Our target was a BAG domain-containing protein from flowering plants (Mesangiospermae).

Target sequence: MRKNSRIQSAHRAISSVTMEVDKLAEQVSAIEKSISSGIKVPEVQITTLIEMLMRQALKLDSISAEGDATSLKNLQGKRVQKCVETLDVLKISNAKVKPVIVTTKWETFDPPRALAQWEIFD

Starting nanobody, numbered sequentially along the chain: EVQLVESGGGQVETGGSLRLSCQASGSFDGLSAEAWFRQRPGKEREFVATIRISTGSITYGSSVKGRFTISRDNAKSTVYLQMNSLKPEDTAVYYCYALSKDPSSWGQGTQVTVSS

Every structure and outcome here was computed by modelling and comparing complexes, and none was measured.

## Variant 1: Y97H

We began in the binder's CDR3, where Tyr97 lay against the target's Met54 and Asp61 and hydrogen-bonded to the latter. Bearing Y97H, the binder was predicted to bind less strongly. Its placement was uncertain, but the smaller ring may have covered this patch poorly.

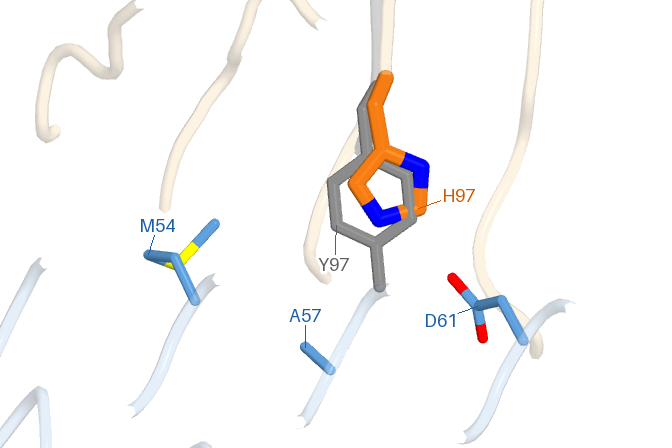
Y97H is shown near target Met54, Ala57 and Asp61, with the old side chain gray, the new one orange and target residues blue. Here and below, any dashes link polar atoms that lie close in one sampled model; some don't hold up in repeat predictions, and the text doesn't count them.

## Variant 2: S57P and L99V

Binder Ser57 hydrogen-bonded to target Asp88, while Leu99 touched target Gln81. The binder with S57P and L99V was predicted to fall far short of the parent sequence, our best design so far. No reliable pose emerged to tell us which mutation mattered.

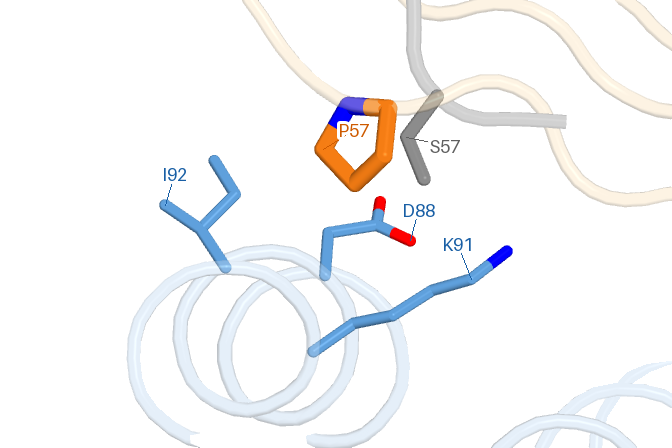
S57P is shown with target Asp88, Lys91 and Ile92.

## Variant 3: I58L and Y97R

The backbone of binder Ile58 hydrogen-bonded to target Lys91, and Tyr97 spanned target Met54 and Asp61. Together, I58L and Y97R sharply reduced predicted affinity. The complex was too uncertain to explain why.

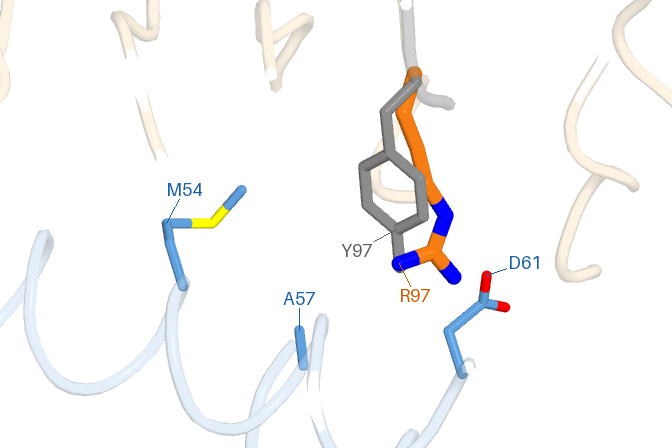
Y97R appears beside target Met54, Ala57 and Asp61.

## Variant 4: T59W

In CDR2, Thr59 rested on target Thr47 and Ile50. Bearing T59W, the binder was expected to bind far more weakly. It could not be placed reliably, perhaps because tryptophan was too bulky for this spot.

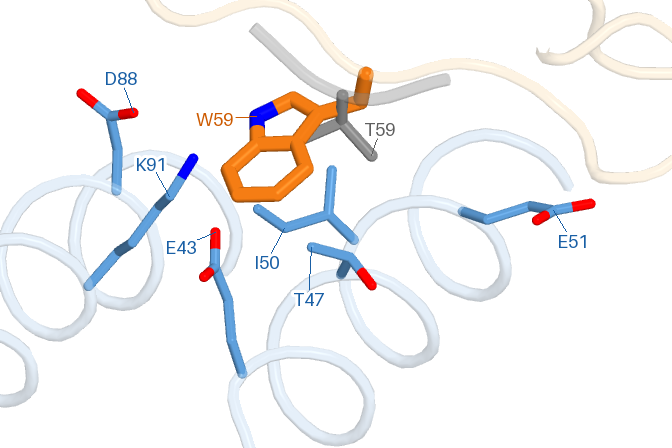
T59W is shown among target residues including Thr47, Ile50 and Glu51.

## Variant 5: T55N and Y97R

Binder Thr55 hydrogen-bonded to target Asp88, and Tyr97, remember, touched target Met54 and Asp61. The binder with T55N and Y97R underperformed the parent sequence in the prediction. Arg97 formed a salt bridge with Asp61 but left Met54, while Asn55 traded the Asp88 bond for contact with target Ile92. Apparently the new charge pair could not cover the losses.

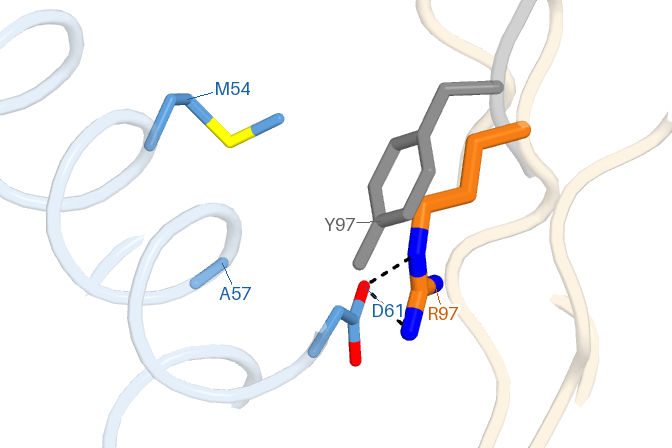
Y97R is drawn with target Met54, Ala57 and Asp61.

## Variant 6: I58R and S100Y

Binder Ile58 held target Lys91 through its backbone, and Ser100 only grazed target Gln81. Combining I58R and S100Y lowered computed affinity. Both contacts survived, although binder Tyr97 stopped packing against target Asp61, leaving little to explain the decline.

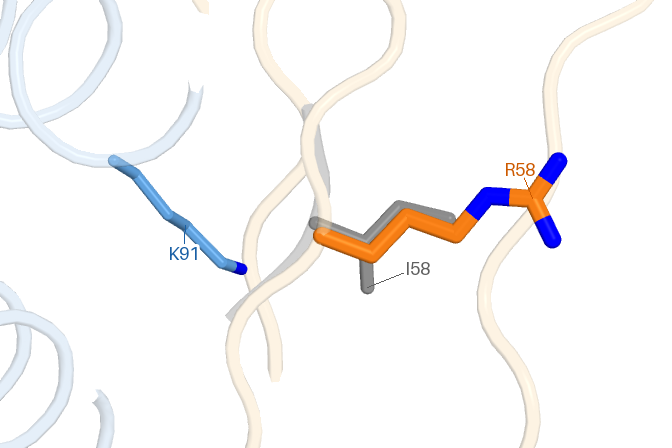
I58R appears next to target Lys91.

## Variant 7: Y97I and S100E

In CDR3 again, Tyr97 covered target Met54 and Asp61, while Ser100 brushed target Gln81. Bearing Y97I and S100E, the binder was predicted to bind much less strongly. Without a trustworthy pose, we could not separate the lost aromatic ring from the added charge.

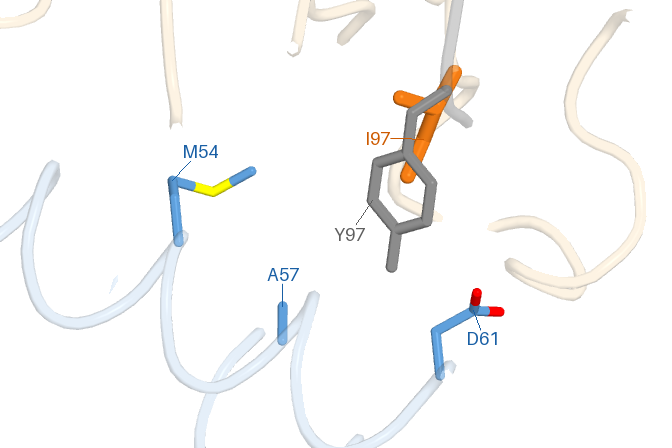
Y97I is shown with target Met54, Ala57 and Asp61.

## Variant 8: D102G

Binder Asp102 made only glancing contact with target Asn74. The binder with D102G roughly matched the parent sequence in predicted binding, and the mutation was not kept. Gly102 found no steady partner, binder Thr55 lost its bond to target Asp88, and Tyr97 let go of target Asp61. Those hydrogen bonds may therefore have been dispensable.

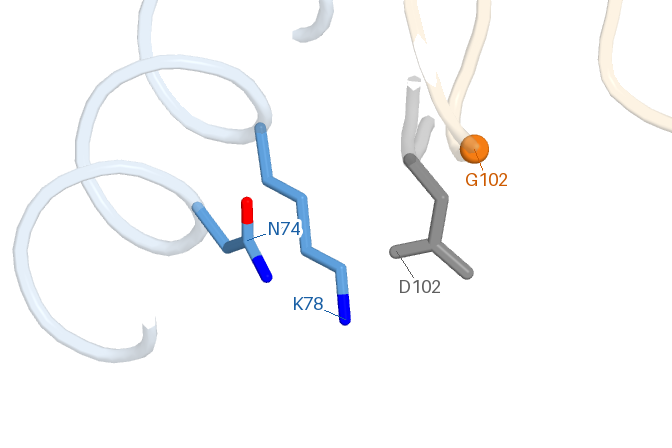
D102G is shown with target Asn74 and Lys78.

## Variant 9: S54R and T55S

Back in CDR2, Ser54 had no stable partner, and Thr55 hydrogen-bonded to target Asp88. Together, S54R and T55S enhanced predicted affinity, and this variant became the parent sequence.

Arg54 formed a salt bridge with target Glu85 and touched target Val89, while Ser55 made both backbone and side-chain hydrogen bonds to Asp88. A positive charge and a small hydrogen-bond donor plausibly suited this acidic stretch of helix. The gain came even though binder Arg52 lost its salt bridge to Asp88, and binder Ser57 and Ile58 each lost a hydrogen bond.

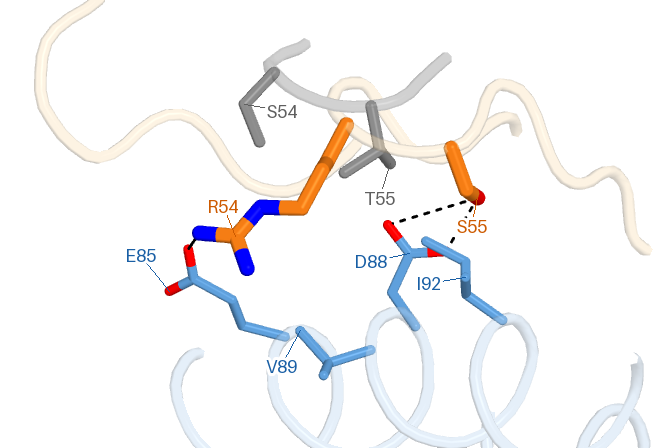
S54R and T55S are shown with target Glu85, Asp88, Val89 and Ile92.

## Variant 10: S32I and I58P

In CDR1, Ser32 touched and hydrogen-bonded to target Gln81, while binder Ile58 now only skimmed target Lys91. Bearing S32I and I58P, the binder was predicted to bind far more strongly, and both were carried forward.

Ile32 spread across target Gln81, Val84 and Glu85, whereas Pro58 just brushed target Thr47. CDR3 gained contacts too: Leu99 reached target Met54, Ser100 made a backbone hydrogen bond to Gln81, and Lys101 formed a salt bridge with Glu85. Isoleucine may have supplied broader nonpolar packing and proline may have stiffened CDR2, but neither was tried alone.

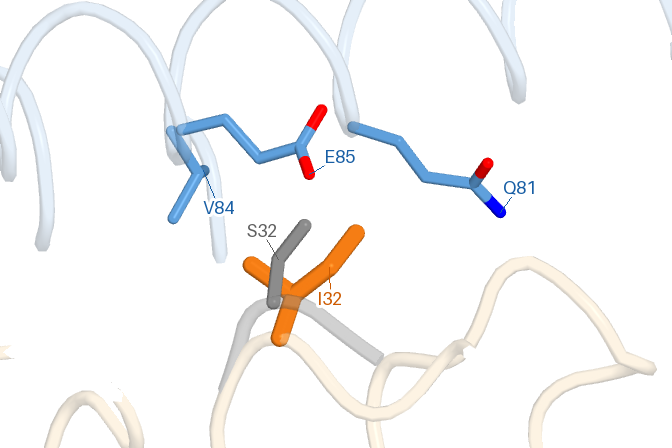
S32I appears with target Gln81, Val84 and Glu85.

## Variant 11: S100L

Binder Ser100 now held target Gln81 through its backbone. The binder with S100L was modelled as weaker than the parent sequence. That bond remained, but its neighbours suffered: Leu99 lost target Met54, and Lys101 lost its salt bridge to target Glu85. The larger side chain probably shifted the loop.

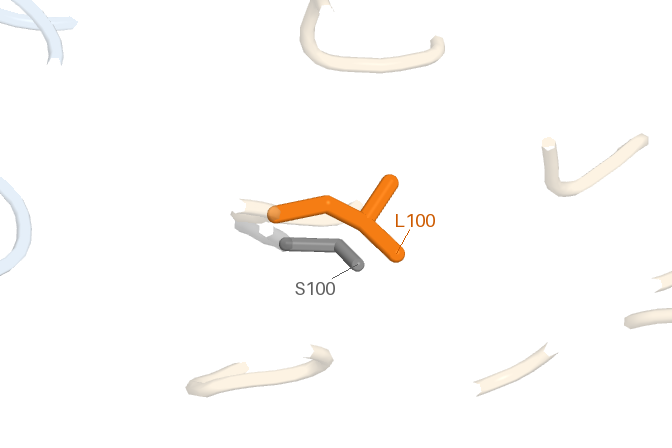
S100L is shown with no target residue near enough to draw.

## Variant 12: S55I and S57T

Binder Ser55 hydrogen-bonded to target Asp88 and touched target Ile92, while Ser57 now lay against and hydrogen-bonded to target Lys91. Combining S55I and S57T greatly reduced predicted affinity. Both new residues still packed against the target, but those hydrogen bonds vanished. Covering charged groups without bonding to them was a likely cost.

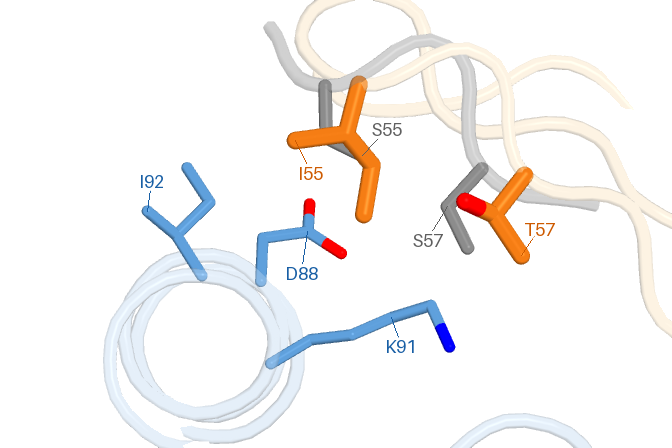
S55I and S57T are drawn with target Asp88, Lys91 and Ile92.

## Variant 13: R52L

Binder Arg52 leaned on target Ile50, Val84 and Asp88, its salt bridge already gone. Bearing R52L, the binder was expected to bind more strongly, giving us a new parent sequence.

Leu52 kept the Ile50 and Asp88 contacts, and binder Arg54 gained packing and a backbone hydrogen bond with Asp88. Leucine probably suited the nonpolar Ile50, and it removed a positive charge that had sat near target Lys91 in the starting design.

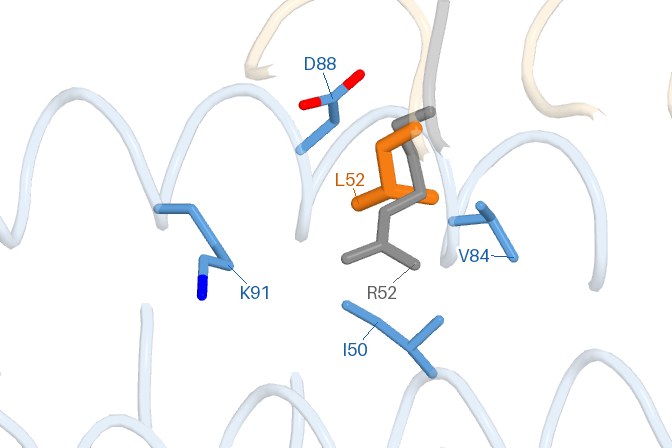
R52L is shown with target Ile50, Val84, Asp88 and Lys91.

## Variant 14: I32L and R54L

Binder Ile32 touched target Gln81, Val84 and Glu85, while Arg54 held target Asp88 through packing and its backbone. The binder with I32L and R54L was predicted to be about level with the parent sequence, which we retained. Leu32 lost Val84, while Leu54 kept the Asp88 contacts and added target Ile92. Arginine's charge seemed unnecessary by now, although opposing effects could have cancelled.

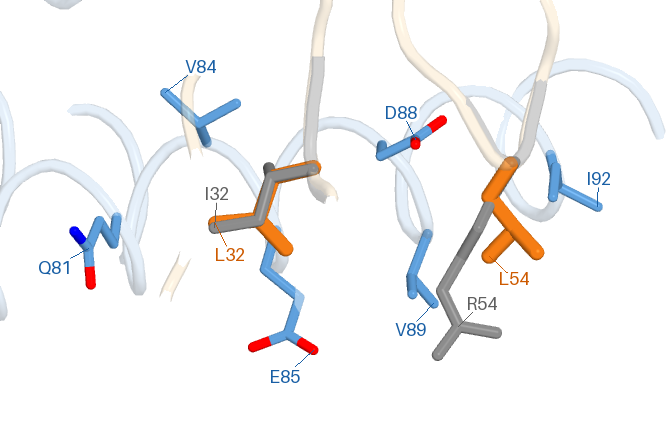
I32L and R54L appear with target residues including Gln81, Val84, Glu85, Asp88 and Ile92.

## Variant 15: L52S and S55K

Binder Leu52 rested on target Ile50 and Asp88, and Ser55 hydrogen-bonded to Asp88 and touched target Ile92. Together, L52S and S55K lowered computed affinity. Ser52 no longer reached Ile50, and Lys55 lay against Asp88 with neither hydrogen bonds nor a salt bridge. Binder Arg54 also lost Asp88. Either mutation could have loosened CDR2's fit.

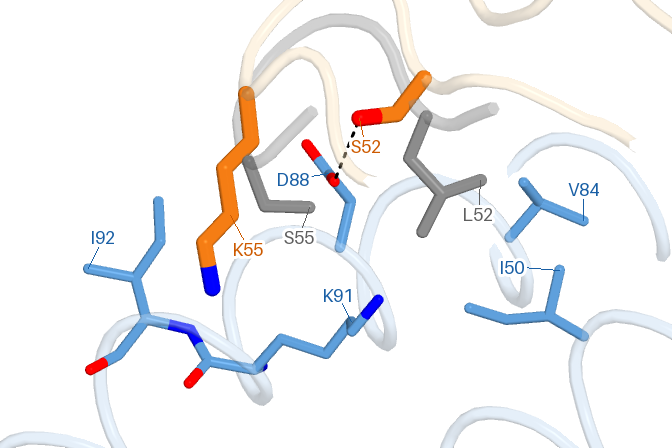
L52S and S55K are shown with target residues including Ile50, Asp88 and Ile92.

## Variant 16: S100G

Binder Ser100 still made its backbone hydrogen bond to target Gln81. Bearing S100G, the binder had essentially unchanged predicted strength, so the parent sequence stayed. Glycine preserved the bond, suggesting that the serine side chain contributed little.

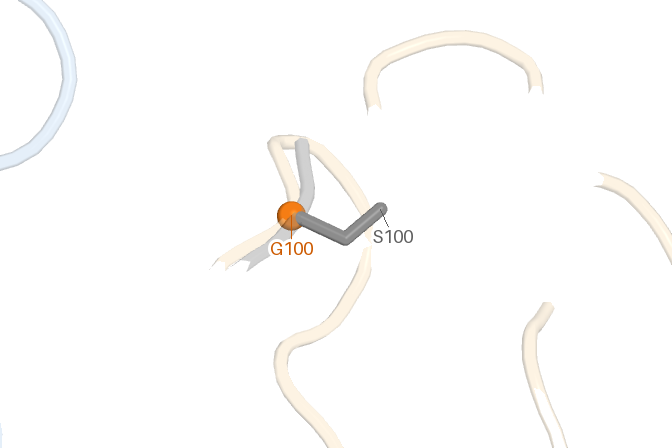
S100G is shown with no target residue within drawing range.

## What the target wanted

The best design was variant 13, carrying S32I, R52L, S54R, T55S and I58P. Its interface was confidently modelled, and it was predicted to bind far better than the start.

Final sequence: EVQLVESGGGQVETGGSLRLSCQASGSFDGLIAEAWFRQRPGKEREFVATILIRSGSPTYGSSVKGRFTISRDNAKSTVYLQMNSLKPEDTAVYYCYALSKDPSSWGQGTQVTVSS

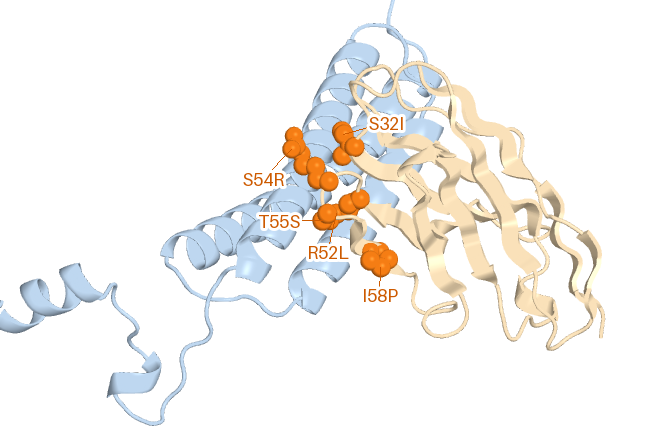
The whole final complex is shown with the target pale blue, the binder pale orange and the side chains that differ from the start as orange spheres.

So what did the predictions favor? First, they favored broad packing along the target's helices. Binder Phe37, Phe47, Tyr97, Leu99 and Trp106 covered the patch around target Met54 and Leu58, and every variant replacing Tyr97 fared worse. Aliphatic side chains extended that coverage, with binder Leu52 on target Ile50 and binder Ile32, which arrived with Pro58, on target Gln81, Val84 and Glu85.

Second, they favored small polar side chains at binder positions 55 and 57, hydrogen-bonding to target Asp88 and Lys91, along with binder Lys101 paired to target Glu85. Binder position 54 bonded through its backbone and appeared to accept arginine or leucine.

Finally, they favored keeping binder position 100 small, avoiding tryptophan at 59, and avoiding larger residues at 55 that gave up the hydrogen bonds to target Asp88.